User: How does this starting nanobody sit on its target, a DUF2795 domain-containing protein from Streptomyces sp. WMMB 322?

Target: MSMDVTRLEIARHLEPLFAHGGTADRDALLRAVSASRPEVAQVLGQLPVRQFTSLRQIWEYLPQVPIGL

Starting binder: QVQLQESGGGLVQAGDSLRLSCAASGRTLSNLPMGWFRQAPGKEREFVAASASRTYYADSVKGRFTISRNNAKNTVYLQMNSLKPEDTAVYYCVANDVSIRYLMNPDNEDNYWGQGTQVTVSS

In silico complex, binder last:
């Protein structure tokens, strides 16, 4: 299976970091995925170095990542 | 971000039809999952219909309601035929820019919601 990275796949890895009002910077997002999915980590490397206060803030920086099913 | 604006609600009699519209603005996508929930007084929000790569319907509305979309306008429509008093509710437009699965979970914190439009069906 050719694994194109989708927003659903990214969201599944990152949701825990934002639970209960959590926040994360880019490095925390990268650490959350890097061991299991290097393709996802590569996509997240496009994010700016900033603090994110919700998961949905990342999508404006990732316009080419397709919506998952 | 995404803003949603519903229109088309109103008061009608049983057996009548109504067409709801929901226009998305802001940062939108051509296949943006969009759909409808409804909430009657004293009840939980319930899924009605959604449009993404496919269309989805709650069992209670299949055959009577049809969802459609105009991607050029980032707008979805809900054609509601053969309305019944039990269809009386506030209808909320919903969108999610991750997946249809997240859209269909009303508790997902990343869902975008419209303000709601009242549909009242009298007997």
């Amino acid at each position: 299976m050719s694994m194109d990275v989708t927003r659903l796949e990214i969201a599944r890895h990152l949701e825990p970091l934002f639970a209960h009002g959590g926040t994360a910077d880019r490095d925390a997002l990268l650490r959350a995925v890097s061991a299991s999915r290097p393709e996802v980590a590569q996509v997240l490397g496009q994010l700016p170095v900033r603090q994110f206060t919700s998961l949905r803030q990342i999508w404006e920086y990732l316009p080419q990542v397709p919506i998952g099913l | 971000q995404v803003q949603l604006q519903e229109s088309g609600g109103g008061l009608v009699q049983a057996g009548d039809s109504l067409r709801l519209s929901c226009a998305a603005s802001g940062r939108t996508l051509s296949n943006l999952p969009m759909g409808w929930f409804r909430q009657a007084p004293g009840k939980e929000r319930e899924f009605v219909a959604a449009s993404a790569s496919r269309t989805y319907y709650a069992d209670s509305v299949k055959g009577r309601f049809t969802i459609s979309r105009n991607n050029a306008k980032n707008t979805v429509y809900l054609q509601m035929n053969s309305l019944k008093p039990e269809d009386t509710a506030v209808y909320y437009c919903v969108a999610n820019d991750v997946s249809i699965r997240y859209l269909m979970n009303p508790d997902n914190e990343d869902n975008y919601w419209g303000q709601g439009t009242q549909v009242t069906v009298s007997s």

Advisor: Mostly through CDR3. Binder Val98 nestles among target Arg7, Leu8, Ala11 and Trp59, binder Tyr102 reaches target Glu15, and binder residues 110 to 112 meet target Arg56. CDR1 touches target Glu60 and Ile67. Numbering is sequential along each chain, with no antibody scheme. All structures and binding effects here are computed, not measured.

User: In the binder, does changing Leu29 to Phe, Val98 to Leu and Arg101 to Ile leave predicted binding intact?

Advisor: No, it severely impairs predicted binding, and no reliable pose emerges. Val98 lies against four target side chains, so the longer leucine may crowd them, though all three changes could contribute.

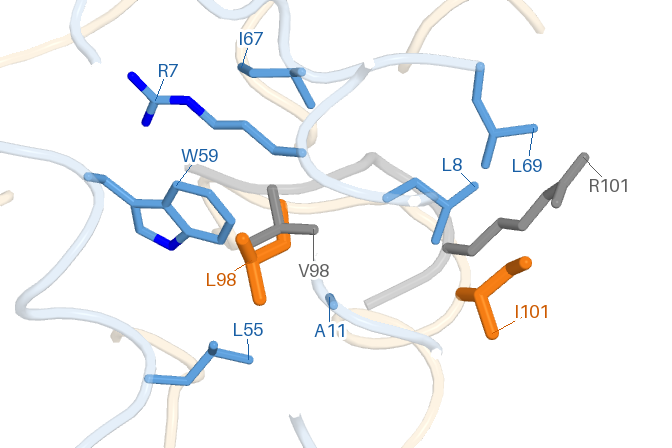
Val98 to Leu and Arg101 to Ile near target Leu8, Trp59 and Leu69, with old side chains gray, new ones orange and target residues blue. In every panel, a dashed line is a polar contact in that particular model; the text follows the consensus of the predictions, so the two can differ.

User: Were the binder to carry Tyr102 to Leu and Asn111 to Lys, how would it fare?

Advisor: Likely worse than the start, with its placement uncertain. Leucine cannot keep Tyr102's hydrogen bond to target Glu15, and lysine may bring positive charge near target Arg56.

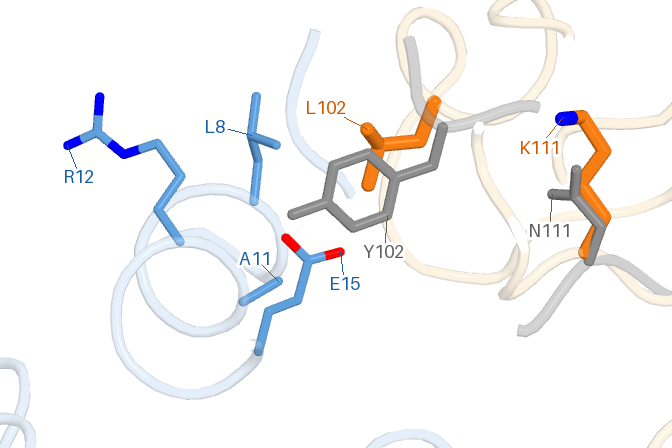
Tyr102 to Leu and Asn111 to Lys, with target Leu8, Ala11 and Glu15.

User: Say whether Val98 to Leu with Ser99 to Thr raises predicted binding.

Advisor: It doesn't; predicted binding falls sharply, with no dependable pose. Both original residues touch target Leu8 and Gly68, where extra bulk may not fit.

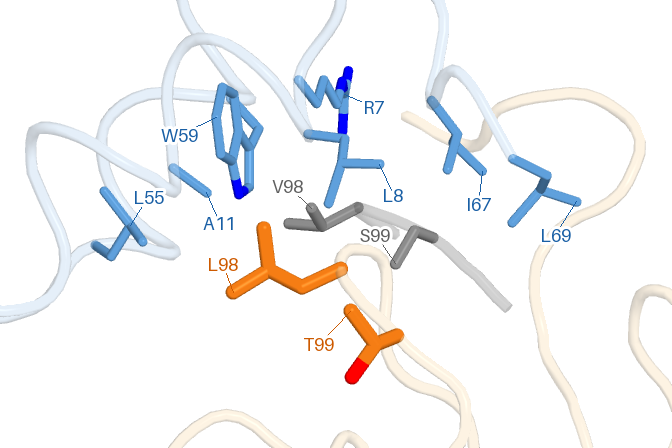
Val98 to Leu and Ser99 to Thr near target Leu8, Ala11 and Trp59.

User: Assume Arg27 to Tyr, Val98 to Ala and Tyr112 to Trp are introduced. Is binding predicted to drop?

Advisor: Yes, it is predicted to drop steeply. The pose is unresolved, but alanine may underfill Val98's site. The other changes alter residues that rest against target Glu60 and Arg56.

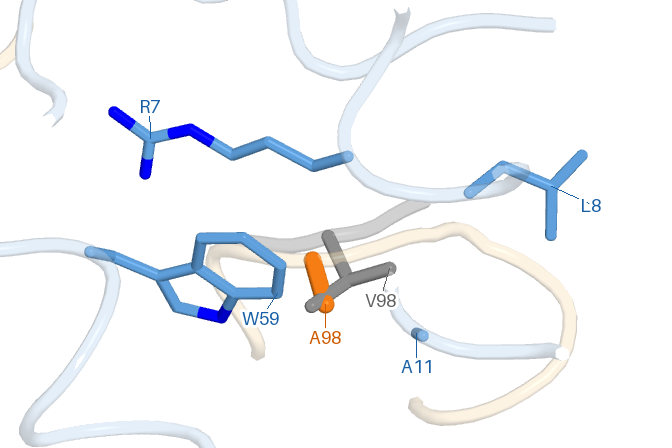
Val98 to Ala among target Arg7, Leu8, Ala11 and Trp59.

User: Do Arg27 to Tyr, Val98 to Trp and Ser99 to Leu leave modelled binding intact?

Advisor: No, modelled binding suffers badly, and the candidate has no clear placement. Tryptophan is plausibly too large for valine's space between the target's helices.

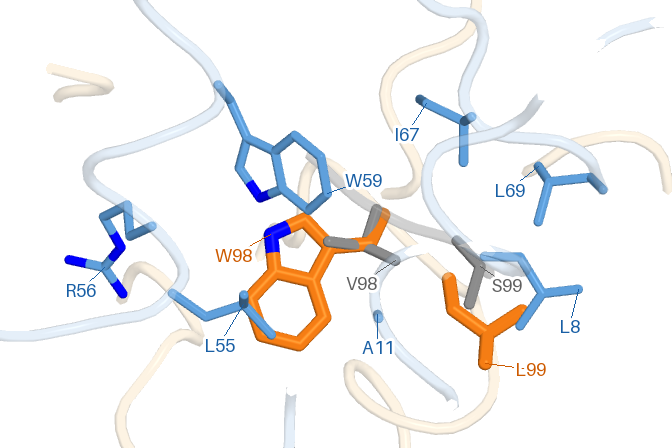
Val98 to Trp and Ser99 to Leu near target Leu8, Leu55 and Trp59.

User: How would a candidate with Leu29 to Arg and Val98 to Leu fare?

Advisor: Likely far worse than the start, with no trustworthy pose. Besides possible crowding at binder position 98, a charged side chain replaces the hydrophobic one touching target Ile67.

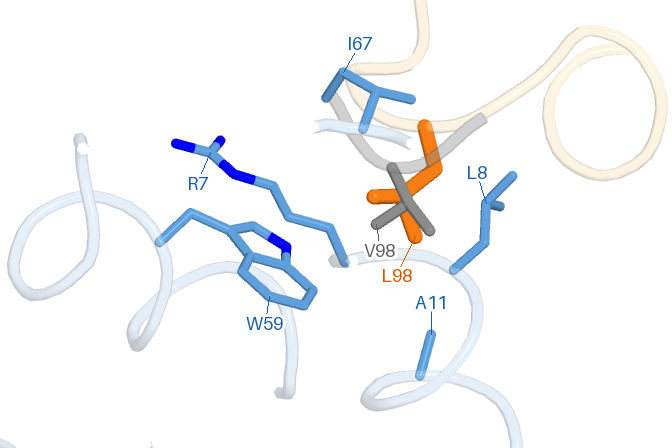
Val98 to Leu among target Arg7, Leu8, Ala11 and Trp59.

User: Say whether Ser99 to Thr with Asn111 to Glu raises expected binding.

Advisor: It doesn't; expected binding is much lower. Glutamate might seem to suit target Arg56, but Asn111 bonds to it through the binder's backbone, so a new charge need not help. Without a settled pose, the loss is unexplained.

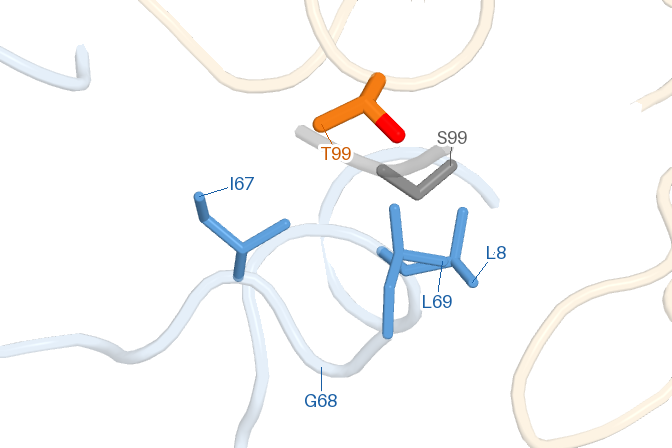
Ser99 to Thr near target Leu8, Gly68 and Leu69.

User: Assume Arg27 to Tyr and Glu109 to Pro. Is binding predicted to drop?

Advisor: No, it's predicted to rise, and this candidate becomes the current lead. Arg27 rests against target Glu60, whereas Tyr27 only grazes target Arg7 and Ile67. Binder position 109 brushes target Arg56 before and after. These contacts hardly explain the gain; proline may stiffen CDR3, or removing a positive charge near target Arg7 may help.

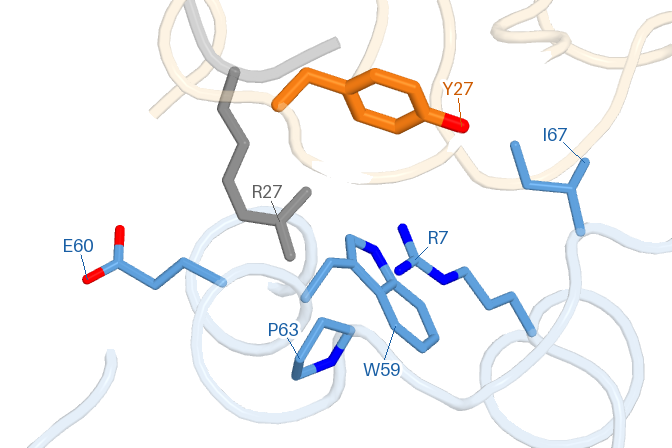
Arg27 to Tyr near target Arg7, Glu60 and Ile67.

User: Do Tyr102 to Met and Tyr112 to Phe leave the current lead's predicted binding intact?

Advisor: No, they greatly weaken predicted binding and leave the pose uncertain. Tyr102 lies against target Leu8 and Ala11 and offers its hydroxyl to target Glu15; methionine has neither ring nor hydroxyl.

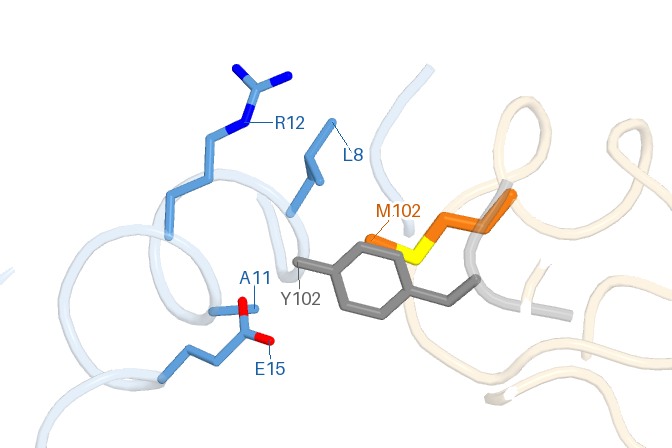
Tyr102 to Met near target Leu8, Ala11 and Glu15.

User: Were it to carry Tyr102 to Leu and Tyr112 to Met, how would it fare?

Advisor: Likely far worse than the current lead. No firm pose emerges, but leucine again lacks a hydroxyl for target Glu15, and methionine removes the ring lying against target Arg56.

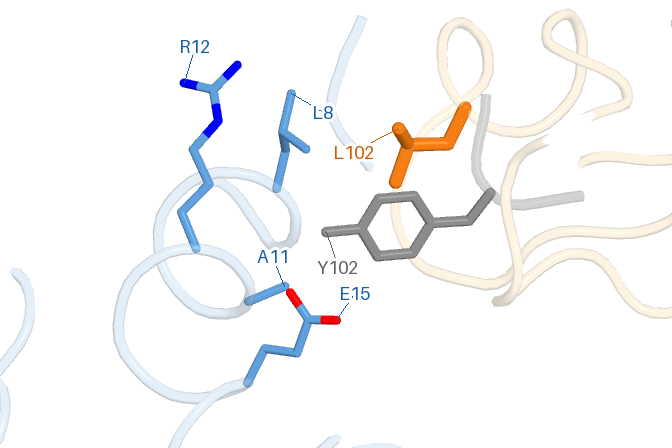
Tyr102 to Leu near target Leu8, Ala11 and Glu15.

User: Say whether Asp97 to Tyr, Arg101 to Phe and Tyr112 to Phe raise predicted binding.

Advisor: They do raise predicted binding, and all three join the current lead. Tyr97 keeps the backbone hydrogen bond to target Arg7 and offers target Trp59 an aromatic neighbor. Phe101 only skims target Leu69, where Arg101 packs closely, but removes a like charge near target Arg12. Phe112 still rests on target Arg56.

Elsewhere, binder Tyr27 gains a hydrogen bond to target Arg7 and contact with target Trp59, while binder Val98 gains contact with target Ala11 and loses its backbone bond to target Gly68. Better packing and less repulsion are plausible causes, but no single change is isolated.

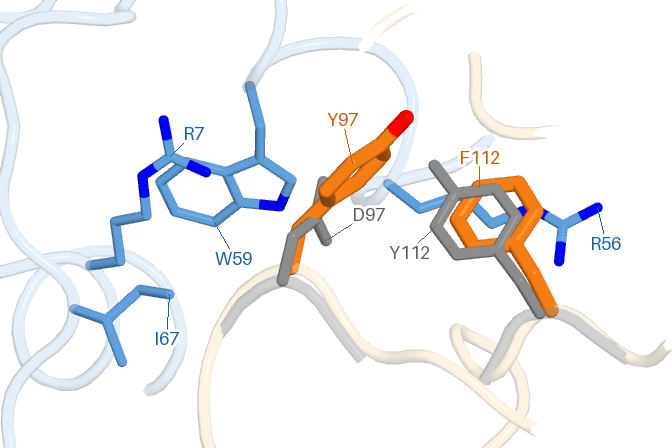
Asp97 to Tyr and Tyr112 to Phe near target Arg7, Arg56 and Trp59.

User: Assume Tyr27 to Arg and Tyr97 to Asp. Is binding predicted to drop?

Advisor: Yes, a large drop is predicted, with no reliable pose. Restoring these charged residues removes both tyrosines from target Arg7 and Trp59, suggesting that at least one matters considerably.

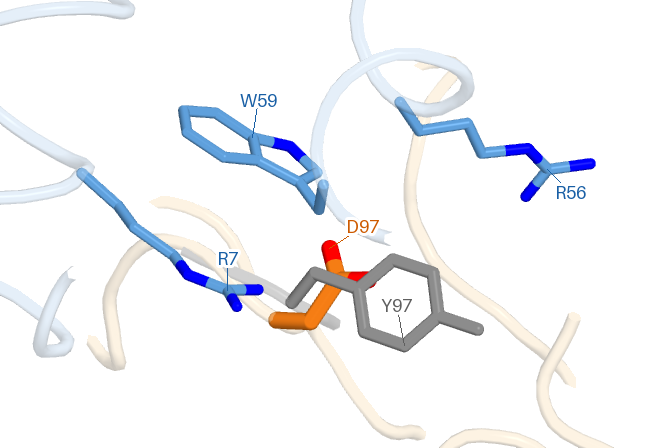
Tyr97 to Asp near target Arg7, Arg56 and Trp59.

User: Do Tyr27 to Phe, Leu29 to Met and Tyr97 to Leu leave computed binding intact?

Advisor: No, computed binding is heavily impaired, and the placement is doubtful. Phenylalanine lacks the hydroxyl that probably links Tyr27 to target Arg7 and the backbone of target Trp59. Losing the ring at binder position 97 may also hurt.

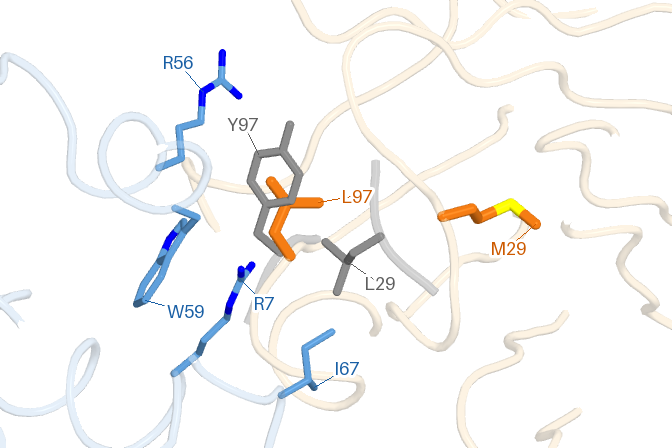
Tyr97 to Leu and Leu29 to Met, overlaid on the earlier design's pose, near target Arg7, Trp59 and Ile67.

User: How would the binder fare with Leu29 to Phe and Ile100 to Leu?

Advisor: Likely better than the current lead, so both carry forward. Phe29 keeps leucine's contact with target Ile67 and also reaches target Arg7, whose flat charged group can pair well with a ring. Binder position 100 makes no lasting target contact either way, though an indirect contribution remains possible.

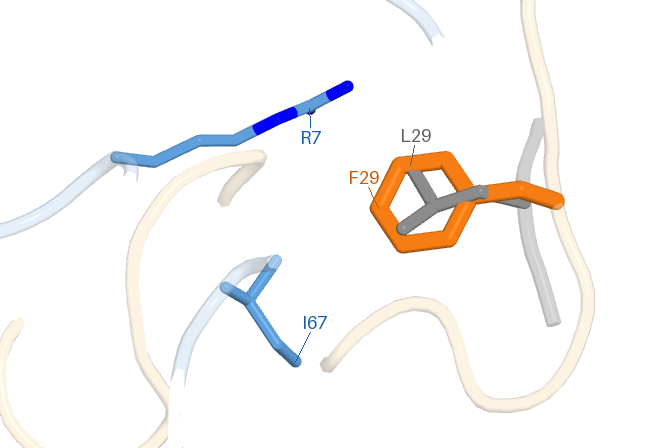
Leu29 to Phe near target Arg7 and Ile67.

User: Say whether Tyr27 to Leu with Phe29 to Tyr raises modelled binding.

Advisor: It doesn't; modelled binding falls a long way. Tyr29 keeps phenylalanine's contacts, but Leu27 loses hold of target Arg7, Trp59 and Glu60, and binder Gln1 loses its backbone bond to that glutamate. Regained contacts, from binder Val98 to target Gly68 and binder Tyr102 to target Ala11, do not compensate. Position 27 looks the likelier cause.

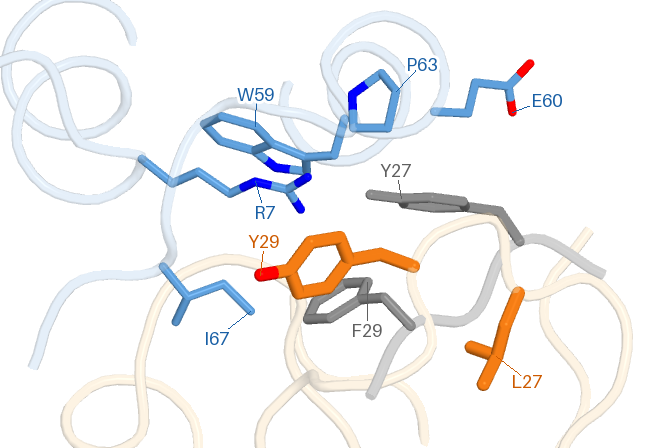
Phe29 to Tyr and Tyr27 to Leu near target Arg7, Trp59, Glu60 and Ile67.

User: Assume Tyr27 to Arg and Tyr102 to Ala. Is binding predicted to drop?

Advisor: Yes, it is predicted to drop sharply, with the pose unresolved. The side chains that hydrogen-bond to target Arg7 and Glu15 both go, and the new arginine may repel target Arg7.

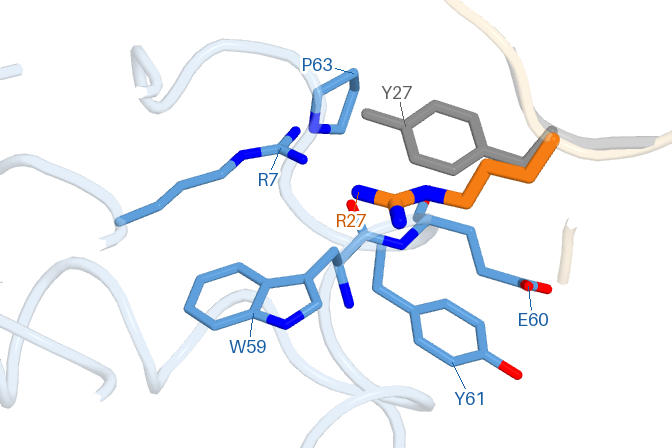
Tyr27 to Arg, overlaid on the earlier design's pose, near target Arg7, Trp59 and Glu60.

User: Do Pro33 to Arg and Val98 to Ile leave predicted binding intact?

Advisor: No, predicted binding is far weaker, with no convincing pose. Arginine replaces a compact nonpolar contact with target Ile67, and even isoleucine's one extra carbon may crowd Val98's site.

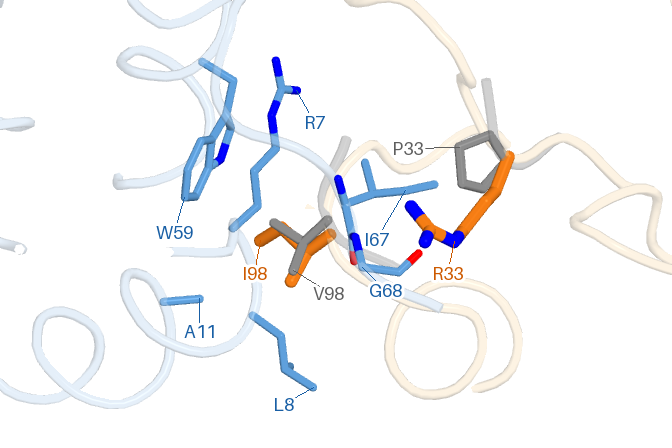
Val98 to Ile and Pro33 to Arg, overlaid on the earlier design's pose, near target Leu8, Trp59 and Ile67.

User: Were the binder to carry Tyr27 to Gln, Tyr97 to Phe and Asp110 to Ser, how would it fare?

Advisor: Likely far worse than the current lead. Its placement is unclear, but glutamine may not replace a ring against target Trp59, and serine may miss Asp110's hydrogen bond to the backbone of target Arg56.

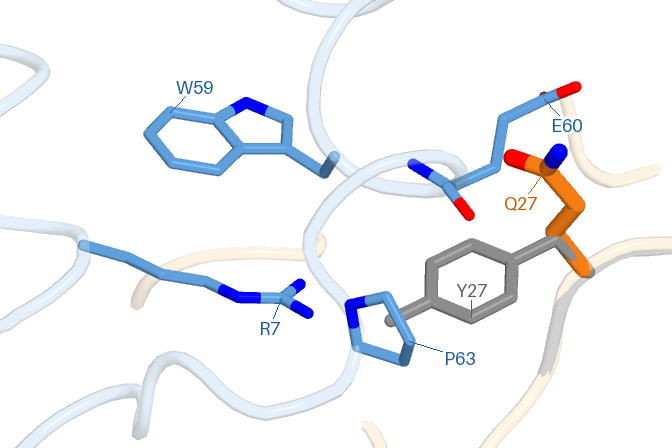
Tyr27 to Gln, overlaid on the earlier design's pose, near target Arg7, Trp59 and Glu60.

User: Say whether Tyr27 to Lys, Phe29 to Ser and Asp110 to Thr raise expected binding.

Advisor: They don't; expected binding falls steeply, and no dependable pose remains. Two rings beside target Arg7 disappear, lysine may repel it, and threonine may disturb the contact with target Arg56.

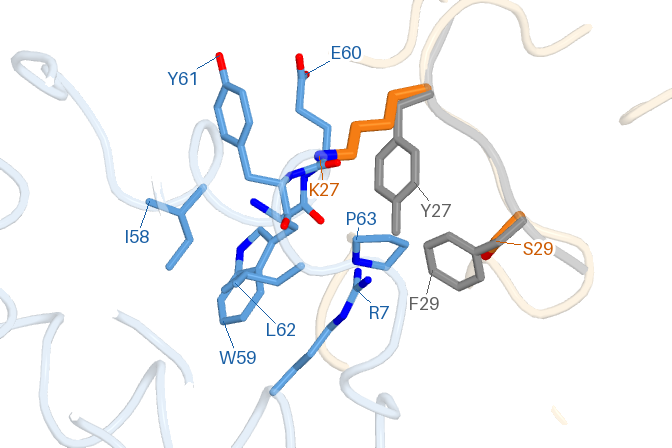
Tyr27 to Lys and Phe29 to Ser, overlaid on the earlier design's pose, near target Arg7, Trp59 and Glu60.

User: Which design comes out best?

Advisor: The current lead, carrying Arg27 to Tyr, Leu29 to Phe, Asp97 to Tyr, Ile100 to Leu, Arg101 to Phe, Glu109 to Pro and Tyr112 to Phe. It is predicted to bind far better than the start, with a confidently modelled interface.

Its sequence: QVQLQESGGGLVQAGDSLRLSCAASGYTFSNLPMGWFRQAPGKEREFVAASASRTYYADSVKGRFTISRNNAKNTVYLQMNSLKPEDTAVYYCVANYVSLFYLMNPDNPDNFWGQGTQVTVSS

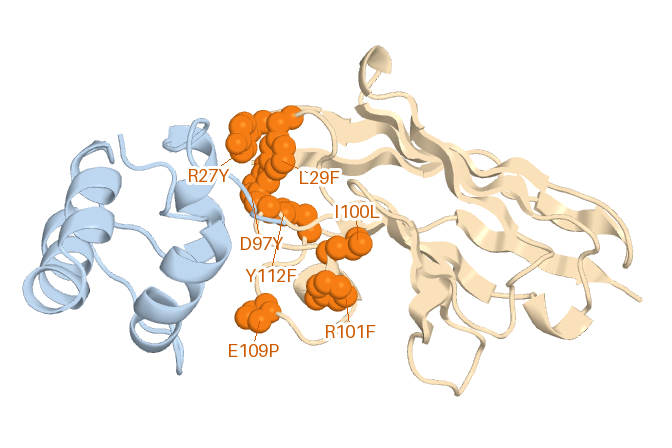
The whole final complex, with the target pale blue, the binder pale orange and side chains that differ from the start as orange spheres.

User: What does this target want from a binder?

Advisor: The predictions favor aromatic rings around target Arg7, Trp59 and Ile67, supplied by binder Phe29, Tyr97 and a hydrogen-bonding Tyr27. They favor keeping binder Val98 between the helices, Pro33 against target Ile67, and Tyr102 spanning target Leu8 and Glu15. Target Arg56 is met by binder Asp110, the backbone of Asn111 and a ring at 112, which appears not to need a hydroxyl.

They argue against resizing binder Val98, replacing Tyr27 or Tyr102, or placing positive charge beside the target's arginines. Every candidate combines changes, so these preferences for individual positions remain inferences.